The target is a bacterial cytochrome P460 domain-containing protein: MMRGSRLLTLLGGTLLALSTLPLRPTPAADPVPYPKGYRQWTHIKSMVIQPGHPLFEAFGGIHHIYANPKALTAYQKGAPFPDGSVIVFDLLEAKAEDGALVEGARKVVGVMVKDRRRYASTGGWGFEGFKGDTQERVVQDMNQCFGCHMSAKDTDYVFSRYRP

The starting antibody Fv, with heavy (HC) and light (LC) chains each numbered sequentially, is: VH: EVQLQQSGAELVKPGSSVKISCKTSGDTYTDYSINWVKQSHGKSLEWIGNIYPGKGITRYNQKFKGKATLTVDKSSSTAYIQLNSLTSEDSAVYYCARSKVGIFFGFNGPFDYWGQGTTLTVSS VL: DIVMTQSPASLSASVGDTVTITCRASEFIYGFITWYQQKQGGSPQLLVYAGSFHSDAVPSRFSGSGSGTQFSLKINRLQPEDFGTYYCQHTLSRPLAFGGGTKLEIK

Backbone model:
Amino acid sequence: MMRGSRLLTLLGGTLLALSTLPLRPTPAADPVPYPKGYRQWTHIKSMVIQPGHPLFEAFGGIHHIYANPKALTAYQKGAPFPDGSVIVFDLLEAKAEDGALVEGARKVVGVMVKDRRRYASTGGWGFEGFKGDTQERVVQDMNQCFGCHMSAKDTDYVFSRYRP
Amino acid sequence: EVQLQQSGAELVKPGSSVKISCKTSGDTYTDYSINWVKQSHGKSLEWIGNIYPGKGITRYNQKFKGKATLTVDKSSSTAYIQLNSLTSEDSAVYYCARSKVGIFFGFNGPFDYWGQGTTLTVSS
Amino acid sequence: DIVMTQSPASLSASVGDTVTITCRASEFIYGFITWYQQKQGGSPQLLVYAGSFHSDAVPSRFSGSGSGTQFSLKINRLQPEDFGTYYCQHTLSRPLAFGGGTKLEIK
């Protein structure tokens, strides 16, 4: 379907409307899936955010960026990310131990998924976060995520860079 | 519909304390922070601090530490600000405003609903 | 602390005009900027958040723009109900801070 598009088979030259299609809801925000197996994807970079950083309260700790194969290709070429690109922000506590910073408990698994049609209002990116190891979703409004990422428009709304 | 209803105007003497209430109705209380804002005559809005009712976590603007104490009664969906050792500089309109919990507690969404304001007058 | 510098402090305009109010952050705030309208005798009300997204029922003649440190609120085809005071705010880090306000008056 084009559901109900068979009306042209109607004869007699007058108005015949036989289309009673069940309308599917427009998926305004299809759930961004949990990125199963992301720990086996390509590691792009790490960063430690410490007290004093403006983002410390939200993203303090040690985070790792992972990219699926499609996203990796875009990172390598410096090109826009194709649909199906997935970027993971794996955030953990940072614990000081004897002159080292070691990983503590997982705080959130942040996910960006490129789909230009589905996520047109947020730059073609869907945003989600999964609390700790629970897969409980924590993003209530993708617009807030995009408000930050909008400042990276020139790099397709992605802050991180690939270092070969 | 979400509404924030504040307690009424207060006229108090210097050196006293006051407690202003902000009752939330119409939505889930625990998914939001309650922010307190001071508006002095002829001045911009000043953020005092916020409280997360679900966990009772408070954050303060350093300027208002010692002046303001934020609390919540979850059973009544009511947030409170207590202002101590009042002076004429504390005379202002005080607002409560809510925001959605963001990705984490570090920053929140916009203040989407505001109380009607509580006028505090401190005079001798 | 991040300081929000808002200009102009006051502005006179006629119904039908287009006006622009600006806000500069003392540090990079990405798109964590919010705009409020406060009418005489009322509470602030949300207009625009996360740089450019509208609150419910906000007319399309309001538009937010900018990122980083420079931000604007544009009001096209001013209506009588648009007169009042406008505030910008950042929500990046503590303390949250507002701009000094722009009083928009009818000419």

All structures and binding effects described here are computed, not measured.

Step 1 is HC K100I, and the bottom line is improved predicted binding. In CDR-H3, the lysine only grazes target Gln140, whereas isoleucine packs against it. The pose shifts, and the backbones of HC Asp31, Val101 and Gly102 gain hydrogen bonds to the same glutamine, suggesting that the compact, uncharged side chain seats the loop better. This variant becomes the parent, the design on which further replacements are made.

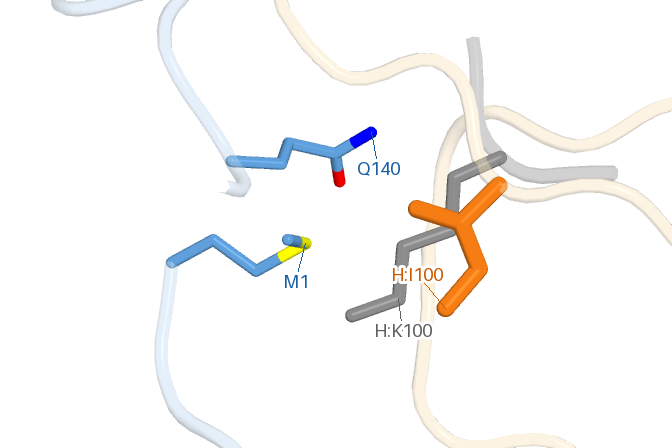
HC K100I beside target Gln140, with the old side chain gray, the new one orange and target residues blue. The close-ups each come from a single predicted structure, whose polar contacts are dashed; the text goes by what most predictions agree on, which may be fewer bonds.

In step 2, LC Y30V is predicted to bind more weakly than the parent. The CDR-L1 tyrosine spans target Leu55, Cys148, Ser151 and Phe159, but valine reaches only Cys148, apparently being too short for this patch. The shifted pose also loses the backbone hydrogen bond from LC Gly31 to target Gly147. Tyrosine stays.

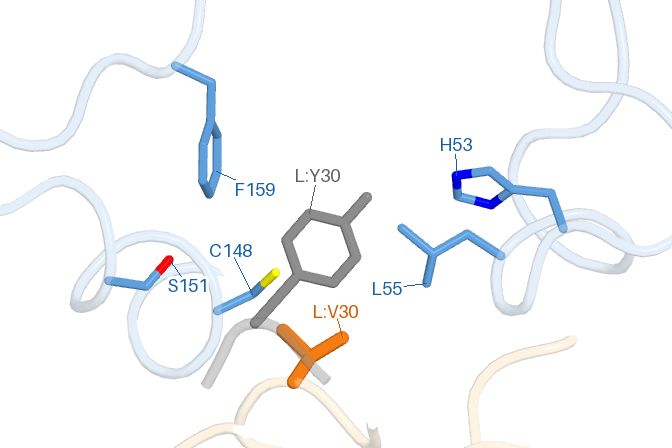
LC Y30V with target Leu55, Cys148, Ser151 and Phe159.

Step 3, LC A50L, is classed by prediction as strongly affinity-lowering. The CDR-L2 alanine lies just against target Asn143, Gln144 and Gly147. Leucine yields no reliable model of the complex, possibly for lack of room, and is dropped.

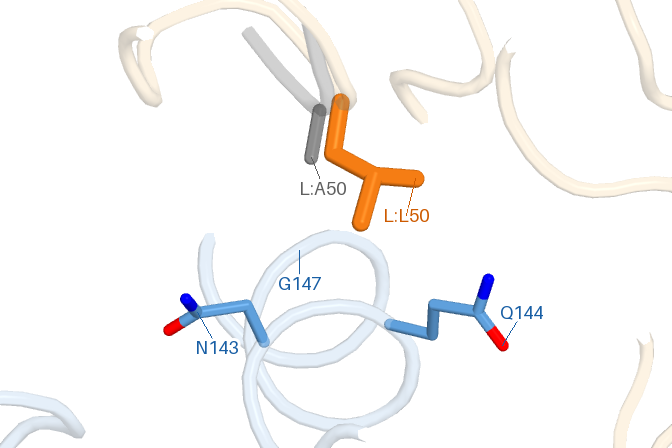
LC A50L with target Asn143, Gln144 and Gly147.

In step 4, HC I103Y is expected to leave binding about as tight as before. This CDR-H3 residue trades packing against target Cys145 for Phe59 and Val138, while HC Gly102 loses a backbone hydrogen bond to target Asp141 as the pose moves. Gains and losses may cancel, and the parent stands.

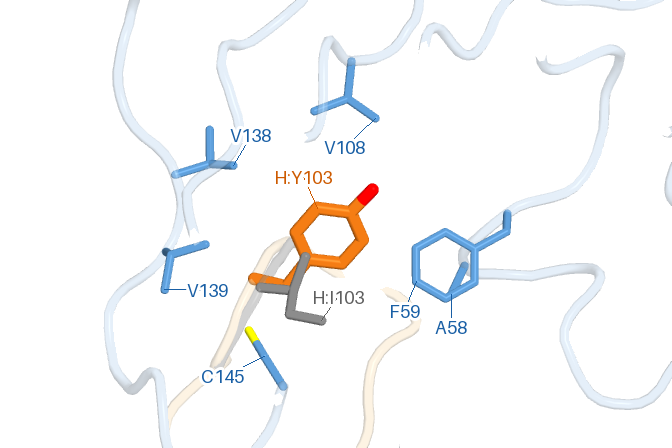
HC I103Y with target Phe59, Val138 and Cys145.

Following HC G102M and LC S93T in step 5, the modelled complex is about equally stable. Methionine rests against target Gln144 but gives up the glycine's backbone hydrogen bonds to Gln140 and Asp141. In CDR-L3, threonine packs against target Pro54, which serine only skims. The pose changes, with HC Phe104 and Phe105 gaining packing while HC Asp31 and Val101 lose their bonds to target Gln140. Neither replacement is carried forward.

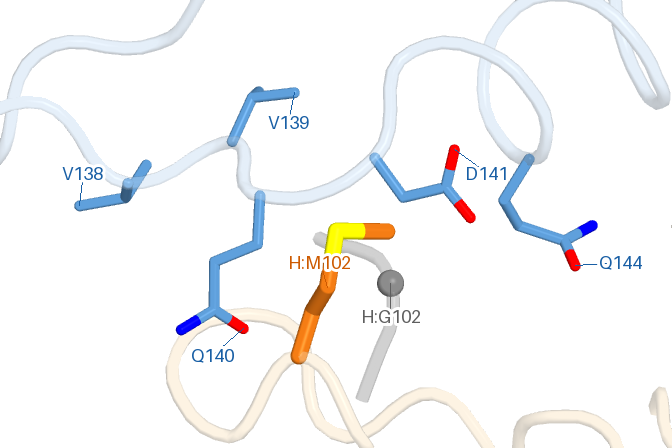
HC G102M with target Gln140, Asp141 and Gln144.

For step 6, LC S52L, the predicted result is much poorer binding. The CDR-L2 serine makes only marginal contact with target Met150, and the leucine variant cannot be placed with confidence. So slight a contact does not explain so large an effect. Serine is retained.

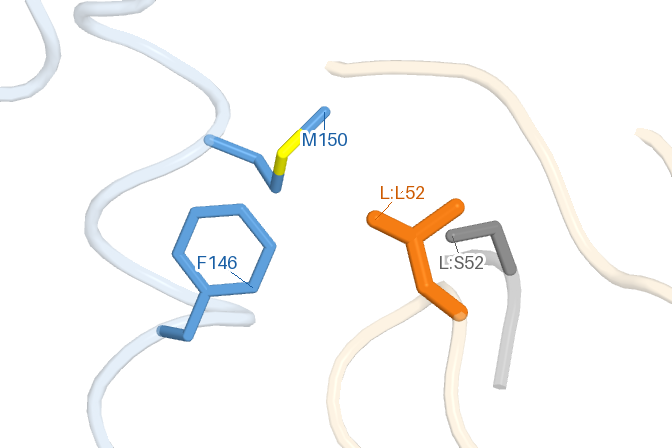
LC S52L with target Phe146 and Met150.

Against the parent, LC G31R in step 7 gives weaker computed binding. Arginine lies along target Gly147 and Met150 and hydrogen-bonds to the Gly147 backbone, but the glycine's backbone-to-backbone bond there is gone. The pose shifts and HC Gly102 loses its bonds to target Gln140 and Asp141, so accommodating a side chain seems to cost more than it gains. The variant is set aside.

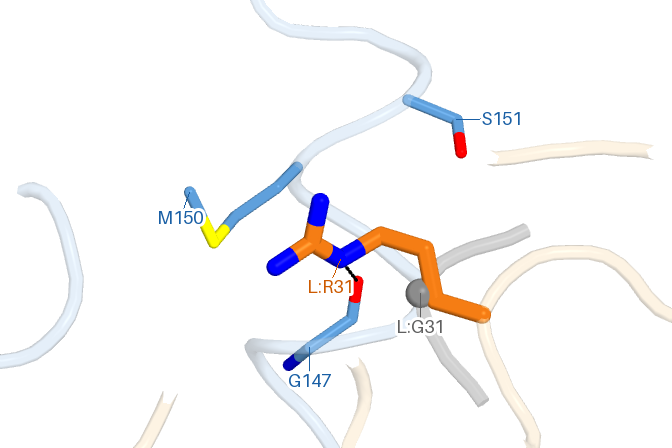
LC G31R with target Gly147, Met150 and Ser151.

Step 8, LC G31I, is predicted to be sharply affinity-lowering. Where glycine bonds to the backbone of target Gly147, isoleucine gives no dependable pose. Branching next to the main chain may be even harder to fit here than a flexible arginine. Glycine remains.

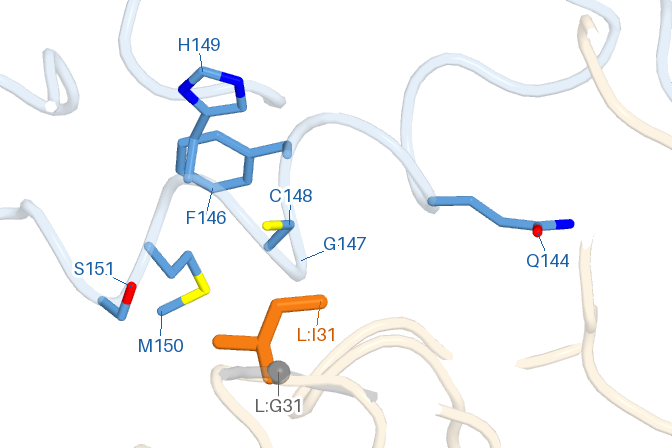
LC G31I laid onto the parent's pose, with target Gln144 and Phe146 through Ser151.

In step 9, LC F32N is expected to leave the antibody binding more tightly. The CDR-L1 phenylalanine packs against target Cys148, whereas asparagine merely brushes Gly147 and Cys148. In the shifted pose, HC Phe107 takes up packing against target Cys148, so removing one ring may let CDR-H3 settle closer. This variant becomes the parent.

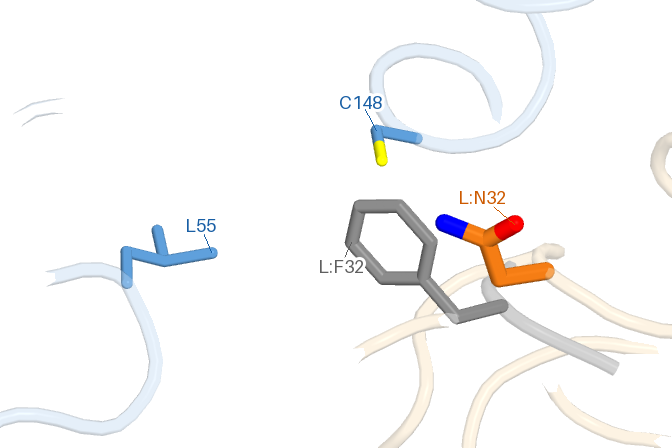
LC F32N with target Leu55 and Cys148.

The bottom line on step 10, LC Y30G, is far poorer predicted binding. The tyrosine's packing against target Cys148, Ser151 and Phe159 gives way to glancing contact with Gly147 and Ser151. As with valine, lost coverage of this patch is the likely cause, and the parent is kept.

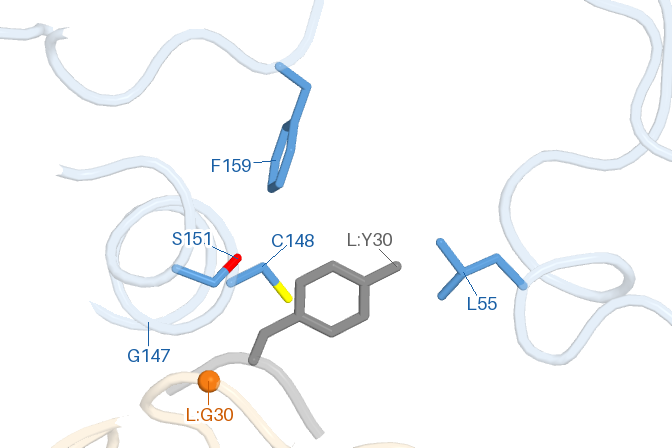
LC Y30G with target Gly147, Cys148, Ser151 and Phe159.

Step 11 pairs HC I100K with HC G102F, and modelled binding is weaker than the parent's. The restored lysine loses the isoleucine's packing against target Gln140. Phenylalanine packs against target Gln144 and Cys145, where glycine makes only light contacts in this parent, but HC Tyr29, Phe104 and Phe107 all lose packing. Step 1 suggests that the reversion contributes, although the two effects are not separated here. Both replacements are discarded.

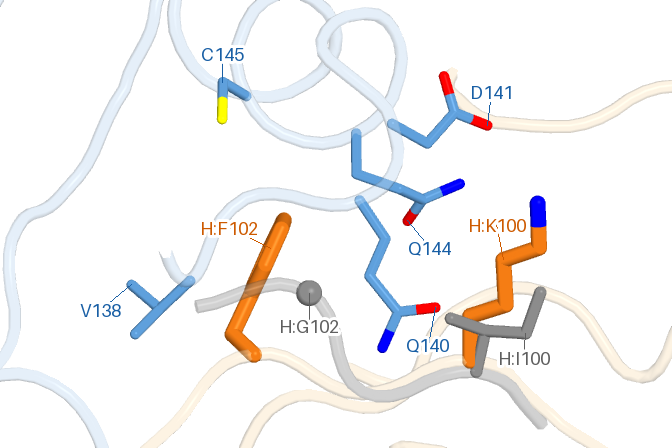
HC I100K and G102F with target Gln140, Gln144 and Cys145.

Step 12, HC F107I with LC S93T, is computed to be affinity-enhancing. In CDR-H3, the phenylalanine lies against target Gln144 and Cys148, while isoleucine instead meets Ala58 and Phe59, a nonpolar pair suited to an aliphatic side chain. Threonine again closes onto target Pro54, and HC Ile103 gains contact with target Val139. Neither replacement is tested alone, so the gain belongs to the pair, and both enter the parent.

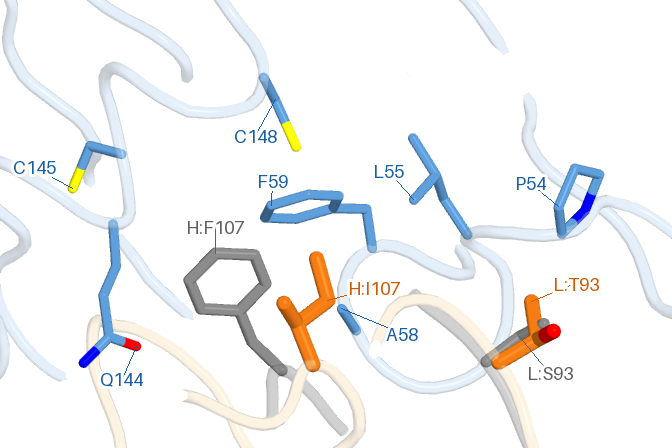
HC F107I and LC S93T with target Pro54, Ala58, Phe59, Gln144 and Cys148.

In step 13, LC Y49S is expected to leave the antibody binding far less tightly. This framework tyrosine packs against and hydrogen-bonds to target Asp141 and Asn143, whereas serine holds no consistent contact, presumably because its hydroxyl cannot reach. HC Gly102, HC Ile103 and LC Phe53 also lose contacts, although LC Leu92 gains one with target Leu55. Tyrosine is kept.

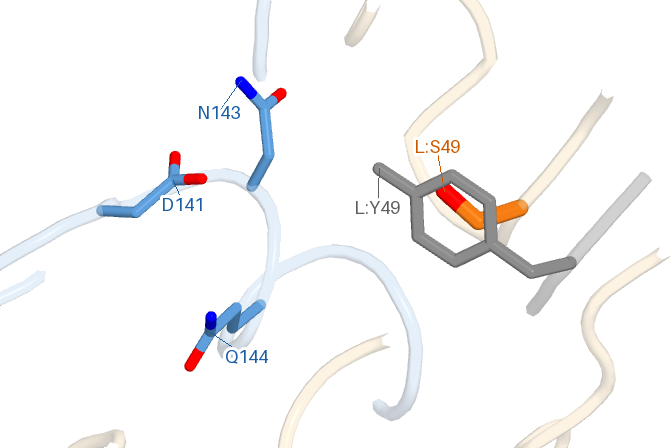
LC Y49S with target Asp141, Asn143 and Gln144.

Following HC G106D in step 14, the predicted stability of the complex is essentially unchanged. The CDR-H3 glycine grazes target Glu57 and Ala58, and aspartate packs against Glu57. Repulsion between like charges may offset the added contact. The replacement is not adopted.

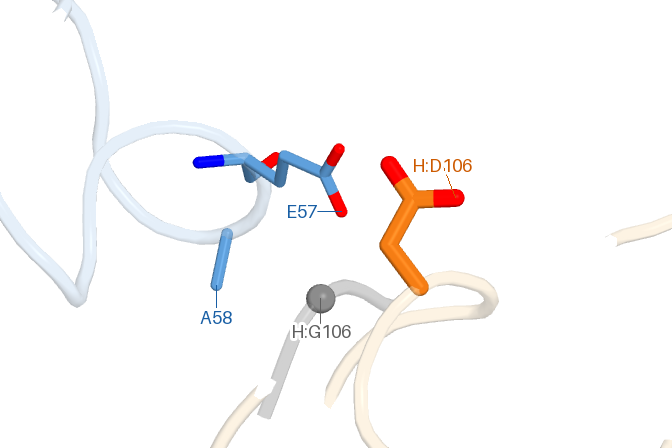
HC G106D with target Glu57 and Ala58.

For step 15, HC I103T with LC Y30R, the computed result is much poorer binding. Threonine keeps contact with target Cys145 but loses Val139, and arginine keeps target Cys148 and Phe159 but loses Ser151. LC Tyr49 also stops packing against target Asp141. Earlier steps cast suspicion on the removal of LC Tyr30, but threonine may contribute too. The parent stands.

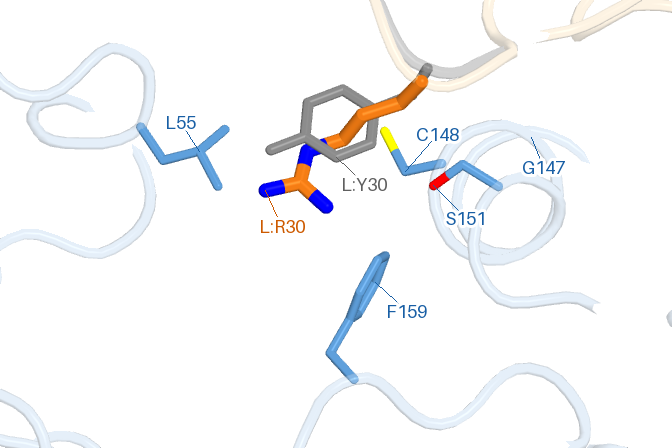
LC Y30R with target Cys148, Ser151 and Phe159.

In step 16, HC I103V is roughly equivalent to the parent in predicted binding. Valine preserves the isoleucine's contact with target Cys145 and exchanges Val139 for Gln144, suggesting that a smaller hydrophobic side chain suffices. Isoleucine is retained.

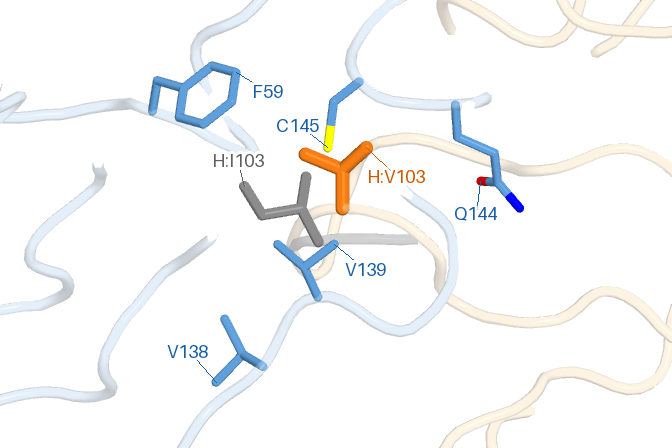
HC I103V with target Val139, Gln144 and Cys145.

The best design comes from step 12, carries HC K100I, HC F107I, LC F32N and LC S93T, and is predicted to bind far better than the starting antibody, with a confidently modelled interface: VH: EVQLQQSGAELVKPGSSVKISCKTSGDTYTDYSINWVKQSHGKSLEWIGNIYPGKGITRYNQKFKGKATLTVDKSSSTAYIQLNSLTSEDSAVYYCARSIVGIFFGINGPFDYWGQGTTLTVSS VL: DIVMTQSPASLSASVGDTVTITCRASEFIYGNITWYQQKQGGSPQLLVYAGSFHSDAVPSRFSGSGSGTQFSLKINRLQPEDFGTYYCQHTLTRPLAFGGGTKLEIK

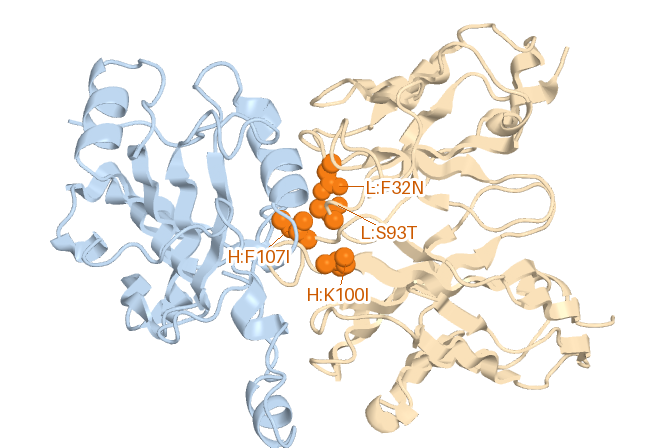
The whole final complex, with the target pale blue, the antibody pale orange and side chains that differ from the start as orange spheres.

The predictions favor a binder that follows the target closely from Val139 to Ser151. On the light chain, this calls for large aromatic side chains: LC Tyr30 over target Cys148, Ser151 and Phe159, and LC Tyr49 hydrogen-bonding to target Asp141 and Asn143. Small residues are preferred at LC Gly31, Ala50 and Ser52, next to the target helix, and asparagine fares better than phenylalanine at LC position 32. On the heavy chain, the preference is for HC Ile100 against target Gln140, with the HC Val101 and Gly102 backbones bonding to that residue.

At the target patch from Pro54 to Phe59, the models favor the branched side chains of HC Ile107 and LC Thr93 taken together. HC Phe104 adds packing there, and HC Arg59 and LC Arg94 form salt bridges with target Glu57, though these three positions are untested. HC position 103 accepts isoleucine, valine or tyrosine, and aspartate at HC position 106 brings no clear benefit. The predictions argue against shortening either key tyrosine, adding bulk at LC positions 31, 50 or 52, and returning lysine to HC position 100.